Engineer: The target is a bacterial response regulator transcription factor, possibly just one domain of it. The site mixes charged and nonpolar helix surfaces with loops that offer backbone hydrogen bonds. How does an antibody Fv satisfy all of these at once?

The target sequence is RAAEARQRISCLSLREREVLDRLAEGCSNKAIARDLEISPRTVEIHRMKMMGKLGARHAAEAVRLRIEATGLGDVA

The starting Fv is VH: QVQLVQSGSELKKPGASVKVSCKASEYDITDYRMNWVKQAPGQGFEWMGWINPSLGLITYAQGFTGRFVFSLDTSVSTAYLQISSLKAEDTATYYCANLGVPGGAYWGQGTTVTVSS VL: DVVMTQTPPSLPVNPGEPASISCRSSQSVPDRNGLSELHWYLQKPGQSPQLLIYKASNRFSGVPDRFSGSGSGTDFTLKISWVEAEDVGVYFCSQLGIATTTFGGGTKLEIK

Backbone model:
């Protein structure tokens, strides 16, 4: 499941991935725009493209997929 | 300056509940996820999880999926940690923290919960 | 999950001497834009933690330049080029992942 999630995320551009990662960290569009030094409008465009590529109807779905891609589990 | 101010320390009996508050000032509490961290006496830090206010997502660390509830009231810029059915092992200082924000990391002053018969 | 192993657990140092603290992760520490999400904190007695170094090598505002961080991947080091009395406390590394956060076990720095 983690491997499937990583493969789906691999289709994102660098900017789309950066936006997804900040969303997973709880950043608002305003905070993302500030951190990436781009306009909030540009953040919205990357967000829309990211969700489209992932087939996510909501940002929460995309973030859940990103968390799954980390391969959460016990480490021995 | 960004501040996280927590509610006062509490002495509780086993089986009771506690609700720790964490009020944010000088930043928008919805801009970043809020972490909760436990530090048992004389011990290191144990990450309990976070609440992602912009998306309404909550992640609980393993070991914190039962009696622990995170919540947020944006109208008063306050995050909450509720612990139910308190056990002696819950005796610790609990911190709210923004750990990965641009330009820094911010910790509350800590709230010590003591669970004693 | 990621395990952070921090050494030494106790570090007695004479004032003016250098100090070095190691943090090793069981998995490669996540990076963002080529910067490791590995951070160093100092918890002085009776206080909450304060940030010293973020993203492996960046000094936080107001932190003296005698503190430096280095490393990547799984191996990270905090160095103090000379120890002062106010440096006493417990030092922690942390890694910030997308899904989880993990702390090192701590290093207690004491003046001999």
């Amino acid at each position: 499941r983690a491997a499937e999630a990583r493969q789906r995320i691999s289709c994102l551009s660098l900017r789309e991935r950066e936006v997804l990662d900040r969303l997973a960290e709880g950043c608002s569009n305003k905070a993302i725009a500030r951190d990436l030094e781009i306009s909030p409008r540009t953040v919205e465009i990357h967000r829309m493209k990211m969700m489209g590529k992932l087939g996510a109807r909501h940002a929460a779905e995309a973030v859940r997929l990103r968390i799954e891609a980390t391969g959460l589990g016990d480490v021995a | 300056q960004v501040q996280l101010v927590q509610s006062g320390s509490e002495l509780k009996k086993p089986g009771a509940s506690v609700k720790v508050s964490c009020k944010a000032s000088e930043y928008d509490i919805t801009d970043y996820r809020m972490n909760w961290v436990k530090q048992a006496p004389g011990q290191g830090f144990e990450w309990m999880g976070w609440i992602n206010p912009s998306l309404g997502l909550i992640t609980y660390a393993q070991g914190f999926t039962g009696r622990f509830v995170f919540s947020l009231d944006t109208s008063v810029s306050t995050a909450y940690l509720q612990i139910s059915s308190l056990k002696a092992e819950d005796t610790a200082t609990y911190y709210c923290a923004n750990l990965g924000v641009p330009g820094g990391a911010y910790w509350g002053q800590g709230t010590t919960v003591t669970v004693s018969s | 999950d990621v395990v952070m192993t921090q050494t030494p657990p106790s570090l007695p140092v004479n004032p003016g001497e250098p100090a070095s603290i190691s943090c090793r992760s069981s998995q490669s520490v996540p990076d963002r834009n080529g910067l490791s999400e590995l951070h160093w904190y100092l918890q002085k007695p009776g206080q909450s933690p304060q940030l010293l170094i973020y993203k492996a090598s960046n000094r936080f505002s107001g932190v003296p330049d005698r503190f430096s961080g280095s490393g990547s991947g799984t191996d990270f080091t905090l160095k103090i080029s000379w120890v002062e009395a106010e440096d006493v406390g417990v030092y922690f590394c942390s890694q910030l992942g997308i899904a989880t956060t993990t702390f090192g076990g701590g290093t207690k720095l004491e003046i001999k």

Analyst: We can explore that by substitution, though every structure and binding outcome here is a computer prediction, not a measurement. Numbering is sequential along each chain. Binder residues are labelled heavy-chain or light-chain, and unlabelled residues belong to the target.

Engineer: Take heavy-chain D31S, in CDR-H1. The aspartate hydrogen-bonds to S28, including backbone to backbone. How does this design stack up against the start?

Analyst: Ahead of it in predicted binding, so the serine stays. It only grazes G26, C27, S28 and A31, while heavy-chain N52 gains a hydrogen bond to the A24 backbone. The loop may settle better without the aspartate, but the contacts give no clear explanation.

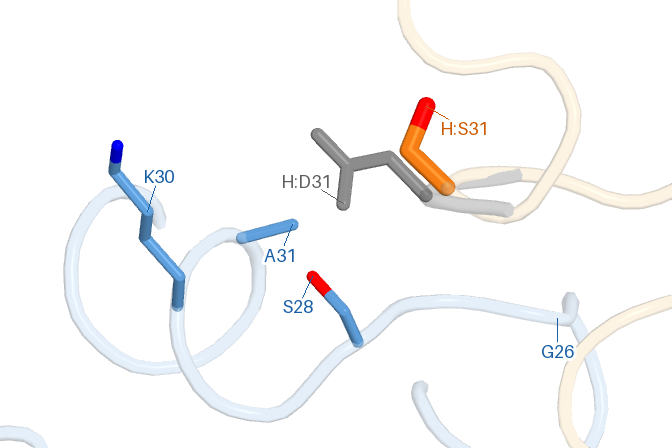
Heavy-chain D31S near G26, S28, K30 and A31, with the old side chain gray, the new one orange and the target's residues blue. Here and below, any dashes link polar atoms that lie close in one sampled model; the text follows the consensus of the predictions, so the two can differ.

Engineer: Next come heavy-chain S54A and L57I with light-chain N58K and I98L. The serine skims G26 and C27, the leucine rests on A60, V63 and V75, the asparagine has no steady contact, and the isoleucine meets D21, A24, R66 and T70. Is this bad news for binding?

Analyst: Yes, predicted binding falls, and we keep the previous design. Heavy-chain I57 misses V75, light-chain L98 trades D21 for E25, and CDR-H2 loses its hold on A76. Reshaping these nonpolar side chains may loosen the fit, though no single substitution can be blamed.

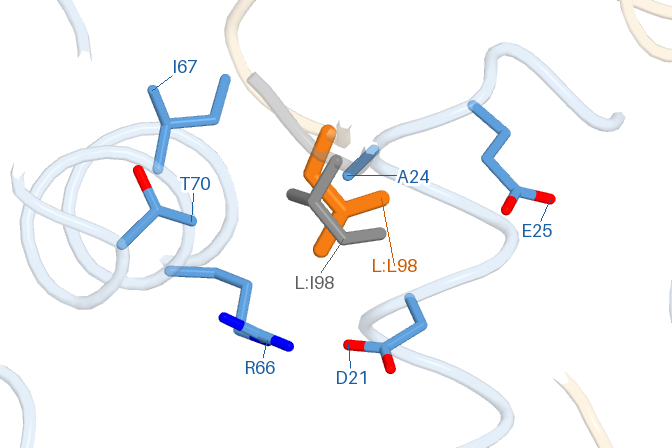
Light-chain I98L beside D21, A24, E25, R66 and T70.

Engineer: Heavy-chain L55, in CDR-H2, lies against A59 and V63. Is L55R predicted to strengthen or weaken binding?

Analyst: To weaken it greatly, so the leucine remains. The model cannot place this Fv reliably. A long, charged arginine probably suits that small nonpolar patch poorly.

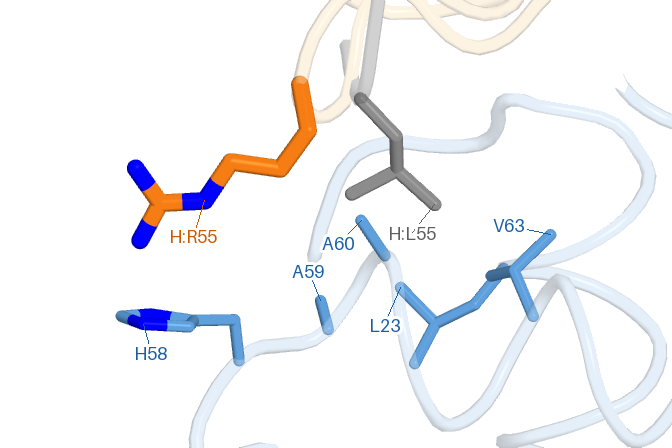
Heavy-chain L55R near L23, A59, A60 and V63.

Engineer: Heavy-chain R33, in CDR-H1, lies against E25 and shares a backbone hydrogen bond with it. Suppose I say R33Y would impair recognition. True?

Analyst: True, and severely in the prediction, so arginine stays. No dependable binding arrangement emerges. A rigid, neutral ring may be unable to replace a flexible, positive side chain beside that glutamate.

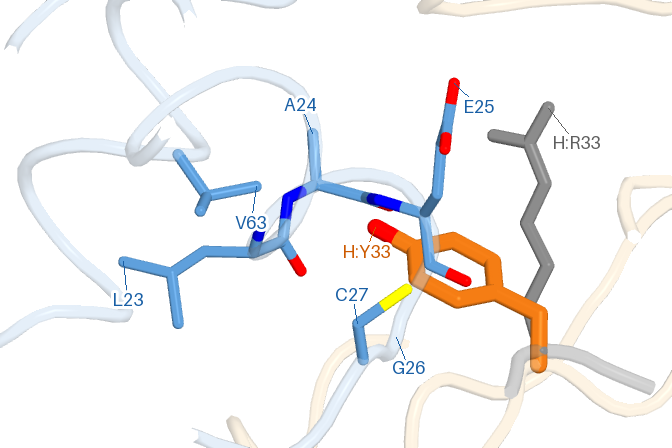
Heavy-chain R33Y laid onto the earlier design's pose, near A24, E25, G26 and C27.

Engineer: Heavy-chain L99, in CDR-H3, has no steady target contact. What's the binding verdict on L99R?

Analyst: Unfavorable, with weaker predicted binding, so it is dropped. The arginine does form a salt bridge with E25, so the contacts don't explain the loss. Perhaps taking the charge out of water costs more than the pairing returns.

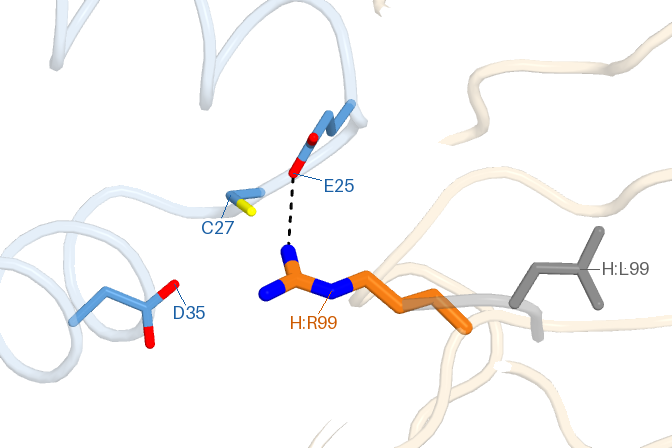
Heavy-chain L99R near E25, C27 and D35.

Engineer: Now heavy-chain S54N, L57E and V101S with light-chain I98L. The serine skims G26 and C27, the leucine covers A60, V63 and V75, the valine has no lasting contact, and the isoleucine meets D21, A24, R66 and T70. How does this compare with the best design so far?

Analyst: It is predicted to fall behind, and none of it is kept. Heavy-chain N54 hydrogen-bonds to the G26 backbone, and heavy-chain E57 forms a salt bridge with R64 but loses V63 and V75. Light-chain L98 touches only E25 and R66. The polar gains seem not to repay the lost packing.

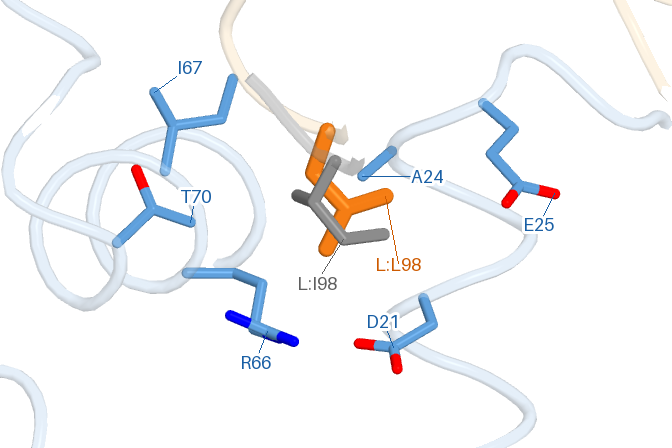
Light-chain I98L among D21, A24, E25, R66 and T70.

Engineer: Consider heavy-chain N52L, I58W and P102F with light-chain N33W. Heavy-chain N52 hydrogen-bonds to the backbone of L23 and A24, the isoleucine pairs backbones with A76, and the proline has no steady contact. Light-chain N33, in CDR-L1, touches E18. Bad news for binding?

Analyst: No, the prediction is good news, and all four carry forward. Light-chain W33 spreads across R6, I9, R17 and A69, and its backbone hydrogen-bonds to R66. Heavy-chain L52 rests on G26, heavy-chain W58 keeps the A76 bond and adds packing there, and heavy-chain F102 reaches C27 and D35. The extra buried surface plausibly outweighs the lost hydrogen bonds, but the credit is shared.

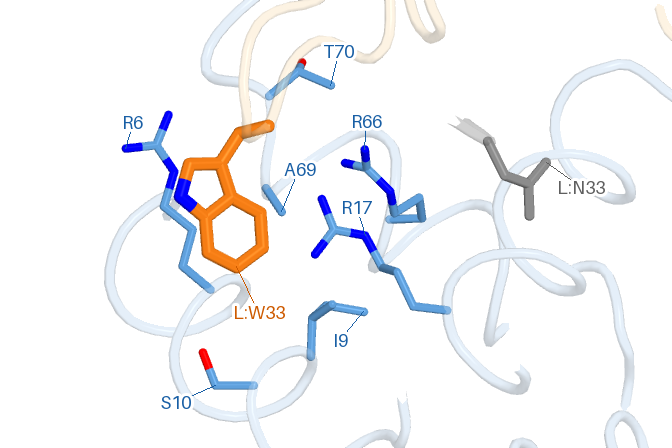
Light-chain N33W near R6, I9, R17, R66 and A69, with the old binder laid onto the new pose.

Engineer: Then heavy-chain S31F and V101N with light-chain G34L. The serine just brushes G26, the valine has no steady contact, and the glycine, in CDR-L1, brushes T70. Is binding predicted to strengthen or weaken?

Analyst: To strengthen, making this the best design so far. Heavy-chain F31 lies on C27 and S28, light-chain L34 covers T70 and L72, and heavy-chain N101 grazes E25. The backbone of light-chain R32 also gains a hydrogen bond to R66. Filling out two sparse contacts probably helps.

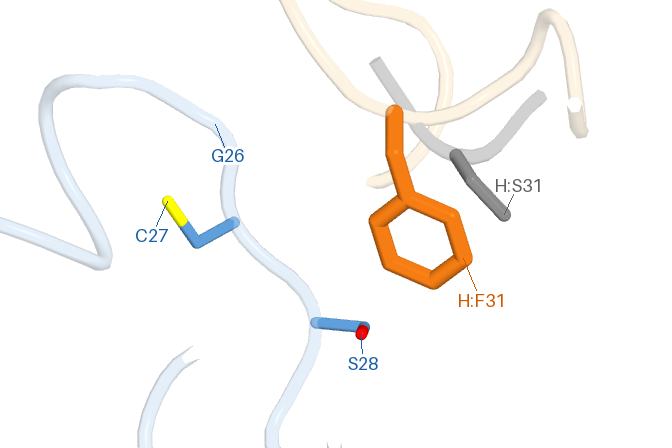
Heavy-chain S31F beside G26, C27 and S28.

Engineer: Take heavy-chain F31S and W58T with light-chain R32P and I98L. The phenylalanine covers C27 and S28, and the tryptophan holds A76. The arginine's backbone bonds to R17 and R66, with its charge close to R17, and the isoleucine now meets A24, E25, R66, I67 and T70. These would impair recognition, true?

Analyst: True, predicted recognition suffers, so they are set aside. Light-chain P32 keeps the backbone bonds and removes the like-charge pairing. However, heavy-chain S31 and T58 have no steady contacts, and light-chain L98 loses E25. Giving up the aromatic packing may be part of the cost.

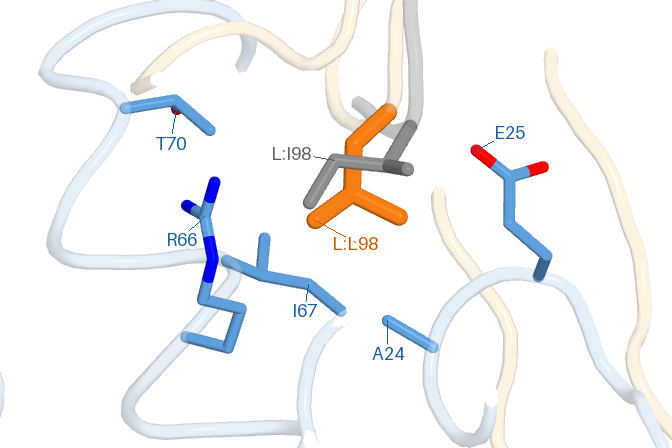
Light-chain I98L near A24, E25, R66, I67 and T70.

Engineer: What's the verdict on light-chain I98Y alone? That CDR-L3 isoleucine sits among A24, E25, R66, I67 and T70.

Analyst: Strongly unfavorable in the prediction, so isoleucine stays. Tyrosine keeps all those neighbors and adds packing on D21 and a hydrogen bond to its backbone, so the contacts alone don't account for it. The ring may be too bulky for this space between helices.

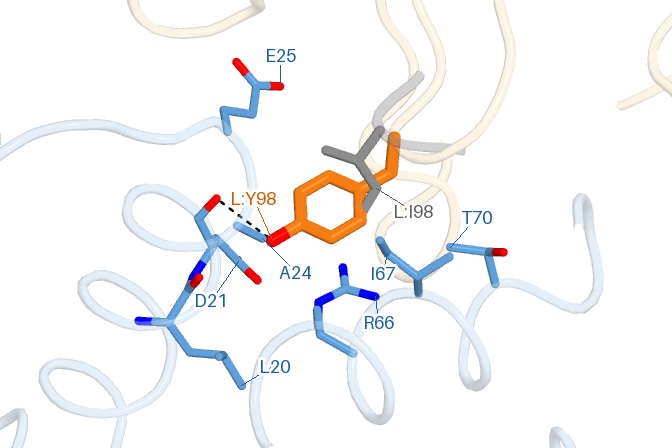
Light-chain I98Y among D21, A24, E25, R66, I67 and T70.

Engineer: Next are heavy-chain F31K and L52I with light-chain L35E. The old residues lie on C27 and S28, on G26, and on D21 and R66, respectively. Where does this stand against the best design so far?

Analyst: Behind it in predicted binding, so we discard it. Heavy-chain K31 and I52 make only glancing contact. Light-chain E35 forms a salt bridge with R17 but sits close to the negative D21 and no longer packs on R66. Repulsion and looser packing could both contribute.

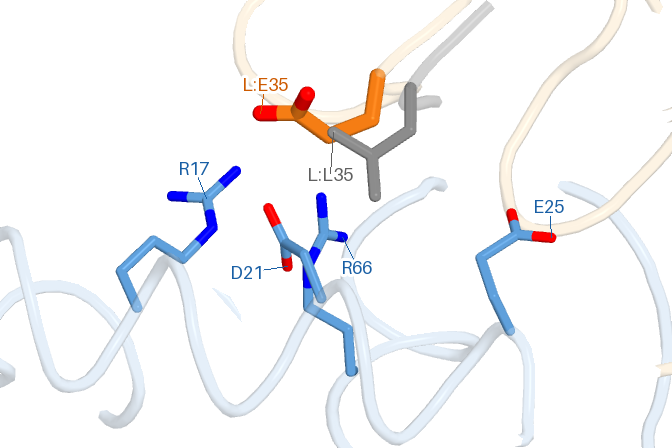
Light-chain L35E near R17, D21, E25 and R66.

Engineer: Now heavy-chain F31M, Y32N and R33S with light-chain A99G. The phenylalanine covers C27 and S28, and the tyrosine lies on G26 and C27, pairing backbones with G26. The arginine touches E25 and bonds to the A24 backbone, while the alanine meets T70 and L72. Is that bad news?

Analyst: Yes, predicted binding is far poorer, and nothing is kept. The complex has no trustworthy arrangement. Changing three consecutive CDR-H1 residues probably removes much of the support for the target loop around G26, though their effects cannot be separated.

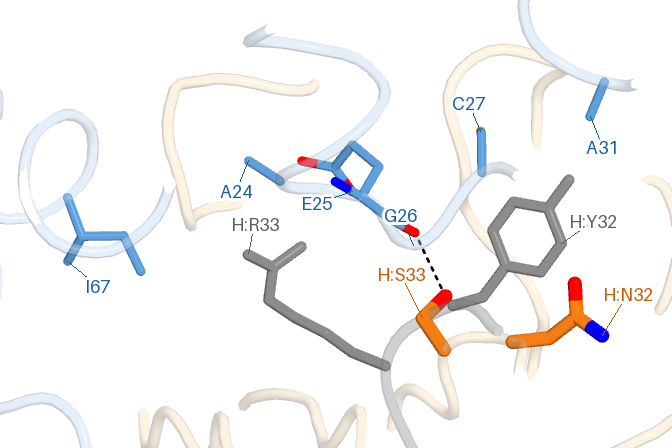
Heavy-chain Y32N and R33S near A24, E25, G26 and C27.

Engineer: Consider heavy-chain L55W and L57N with light-chain I98V and T100A. Together the leucines cover A59, A60, V63 and V75. The isoleucine sits between the A24 and R66 helices, and the threonine skims L72 and G73. Stronger or weaker?

Analyst: Much weaker, by prediction, so all four are dropped. The model finds no convincing placement. Enlarging one leucine and making the other polar may spoil the fit around V63, but the light-chain substitutions could matter too.

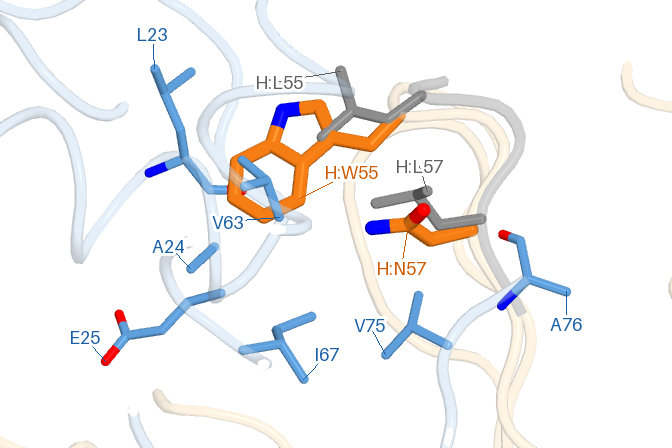
Heavy-chain L55W and L57N laid onto the earlier design's pose, near V63, I67, V75 and A76.

Engineer: Take heavy-chain F31Y, R33L, L57F and T59I. The phenylalanine rests on C27 and S28, the arginine touches E25 and bonds to the A24 backbone, the leucine covers V63 and V75, and the threonine bonds to the D74 backbone. Would it be true to say recognition is impaired?

Analyst: Yes, heavily in the prediction, so the design is set aside. Heavy-chain L33 still touches E25, heavy-chain F57 keeps both valines and heavy-chain I59 reaches I67. But the hydrogen bonds to A24 and D74 vanish, and heavy-chain Y31 only skims its loop. Nonpolar contact seems a poor replacement for those bonds.

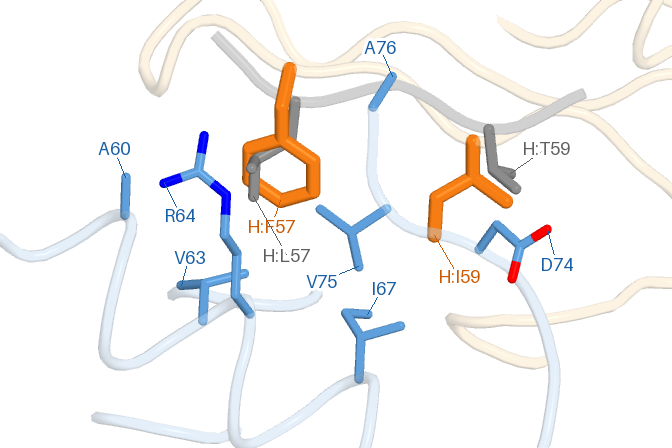
Heavy-chain L57F and T59I near V63, I67, D74 and V75.

Engineer: What's the verdict on heavy-chain F31Q and L52Q with light-chain A99S? The old residues touch C27 and S28, G26, and T70 and L72, respectively.

Analyst: Unfavorable, with weaker binding expected, so they are not adopted. Both glutamines merely brush the target. Light-chain S99 gains a hydrogen bond to the L72 backbone but loses T70. That bond apparently cannot offset the thinner packing.

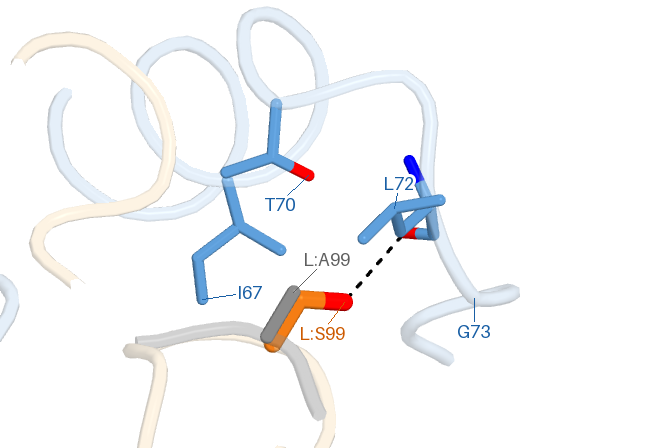
Light-chain A99S near I67, T70, L72 and G73.

Engineer: Light-chain L34G, on its own, restores glycine where leucine covers T70 and L72. How does it stack up against the best design so far?

Analyst: Far behind in predicted binding, so leucine stays. Glycine only brushes T70, and other contacts go too: heavy-chain L55 with A60, light-chain R32 with R66, and light-chain I98 with E25. This isolates the leucine's contribution and suggests that it steadies the wider interface.

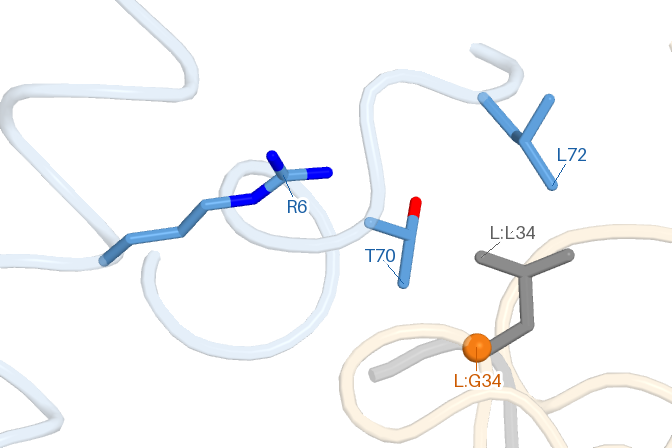
Light-chain L34G near R6, T70 and L72.

Engineer: And light-chain L34K, replacing that same leucine on T70 and L72? Is it bad news?

Analyst: Neither good nor bad. Predicted binding is about level, and we retain leucine. Lysine still covers T70 and L72, although its charge lies near R6. Its hydrocarbon stem probably supplies the packing that glycine lacks.

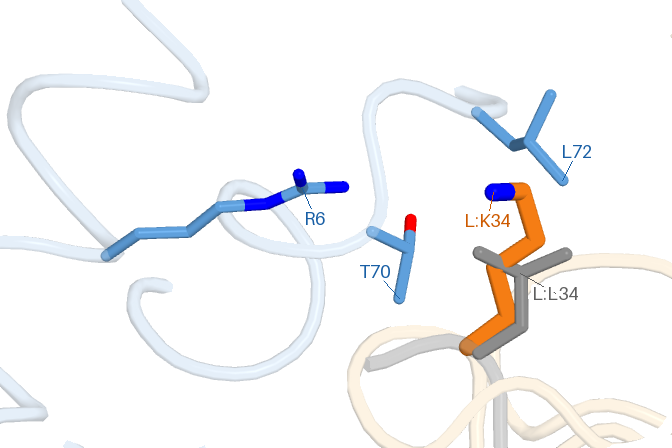
Light-chain L34K beside R6, T70 and L72.

Engineer: Take heavy-chain W58T and N101S with light-chain W33N and I98L. The heavy-chain tryptophan holds A76 and the asparagine grazes E25. The light-chain tryptophan spans R6, I9, R17 and A69, and the isoleucine meets A24, E25, R66, I67 and T70. Is binding predicted to strengthen or weaken?

Analyst: To weaken, so none is kept. Heavy-chain T58 retains the A76 backbone bond without the packing, and heavy-chain S101 has no steady contact. Light-chain N33 bonds to the A69 backbone but gives up I9 and R17, while light-chain L98 loses E25 and T70. Reduced surface coverage is a plausible shared cause.

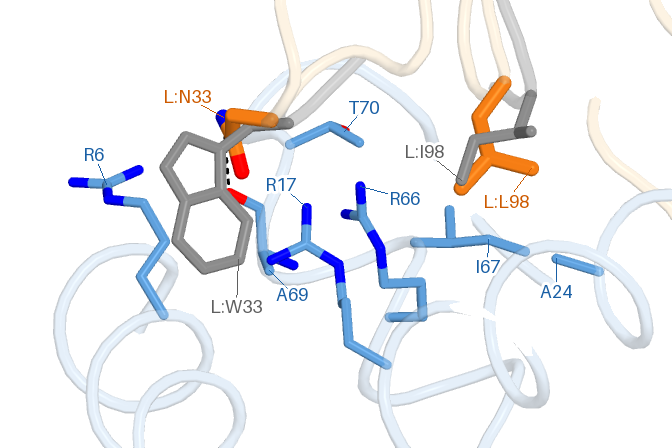
Light-chain W33N and I98L near R6, R17, A24, R66, A69 and T70.

Engineer: Which design is best overall?

Analyst: The one carrying heavy-chain D31F, N52L, I58W, V101N and P102F with light-chain N33W and G34L. It is predicted to bind far better than the start, and its interface is modelled with confidence.

Its sequence is VH: QVQLVQSGSELKKPGASVKVSCKASEYDITFYRMNWVKQAPGQGFEWMGWILPSLGLWTYAQGFTGRFVFSLDTSVSTAYLQISSLKAEDTATYYCANLGNFGGAYWGQGTTVTVSS VL: DVVMTQTPPSLPVNPGEPASISCRSSQSVPDRWLLSELHWYLQKPGQSPQLLIYKASNRFSGVPDRFSGSGSGTDFTLKISWVEAEDVGVYFCSQLGIATTTFGGGTKLEIK

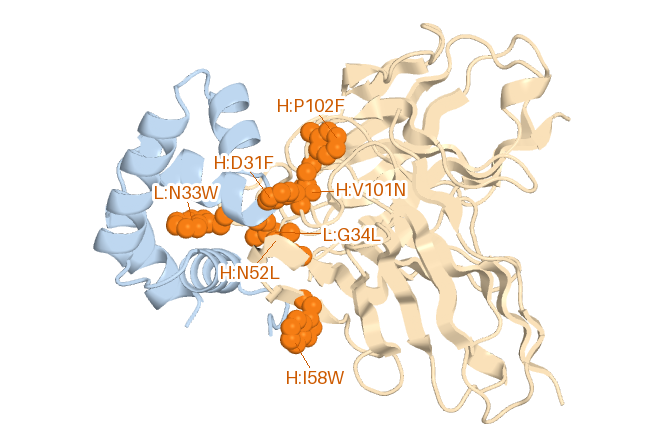
The whole final complex, with the target pale blue, the binder pale orange and the side chains that differ from the start as orange spheres.

Engineer: So what does this target want from a binder?

Analyst: The predictions favor broad packing around a few backbone hydrogen bonds. The clearest preferences, from single substitutions, are heavy-chain R33 beside A24 and E25, heavy-chain L55 on the nonpolar patch around V63, a compact aliphatic residue like light-chain I98 between the helices, and a side chain long enough to cover T70 and L72 at light-chain position 34, where leucine and lysine both serve.

Grouped substitutions give less certain support to aromatics at heavy-chain positions 31, 32 and 58 and light-chain position 33, leucines at heavy-chain positions 52 and 57, and heavy-chain T59 bonding to the D74 backbone. The predictions disfavor arginine at heavy-chain position 55, tyrosine at heavy-chain position 33 or light-chain position 98, and glycine at light-chain position 34. They also caution against giving up packing for a salt bridge, since every design that adds one here is predicted to bind more weakly.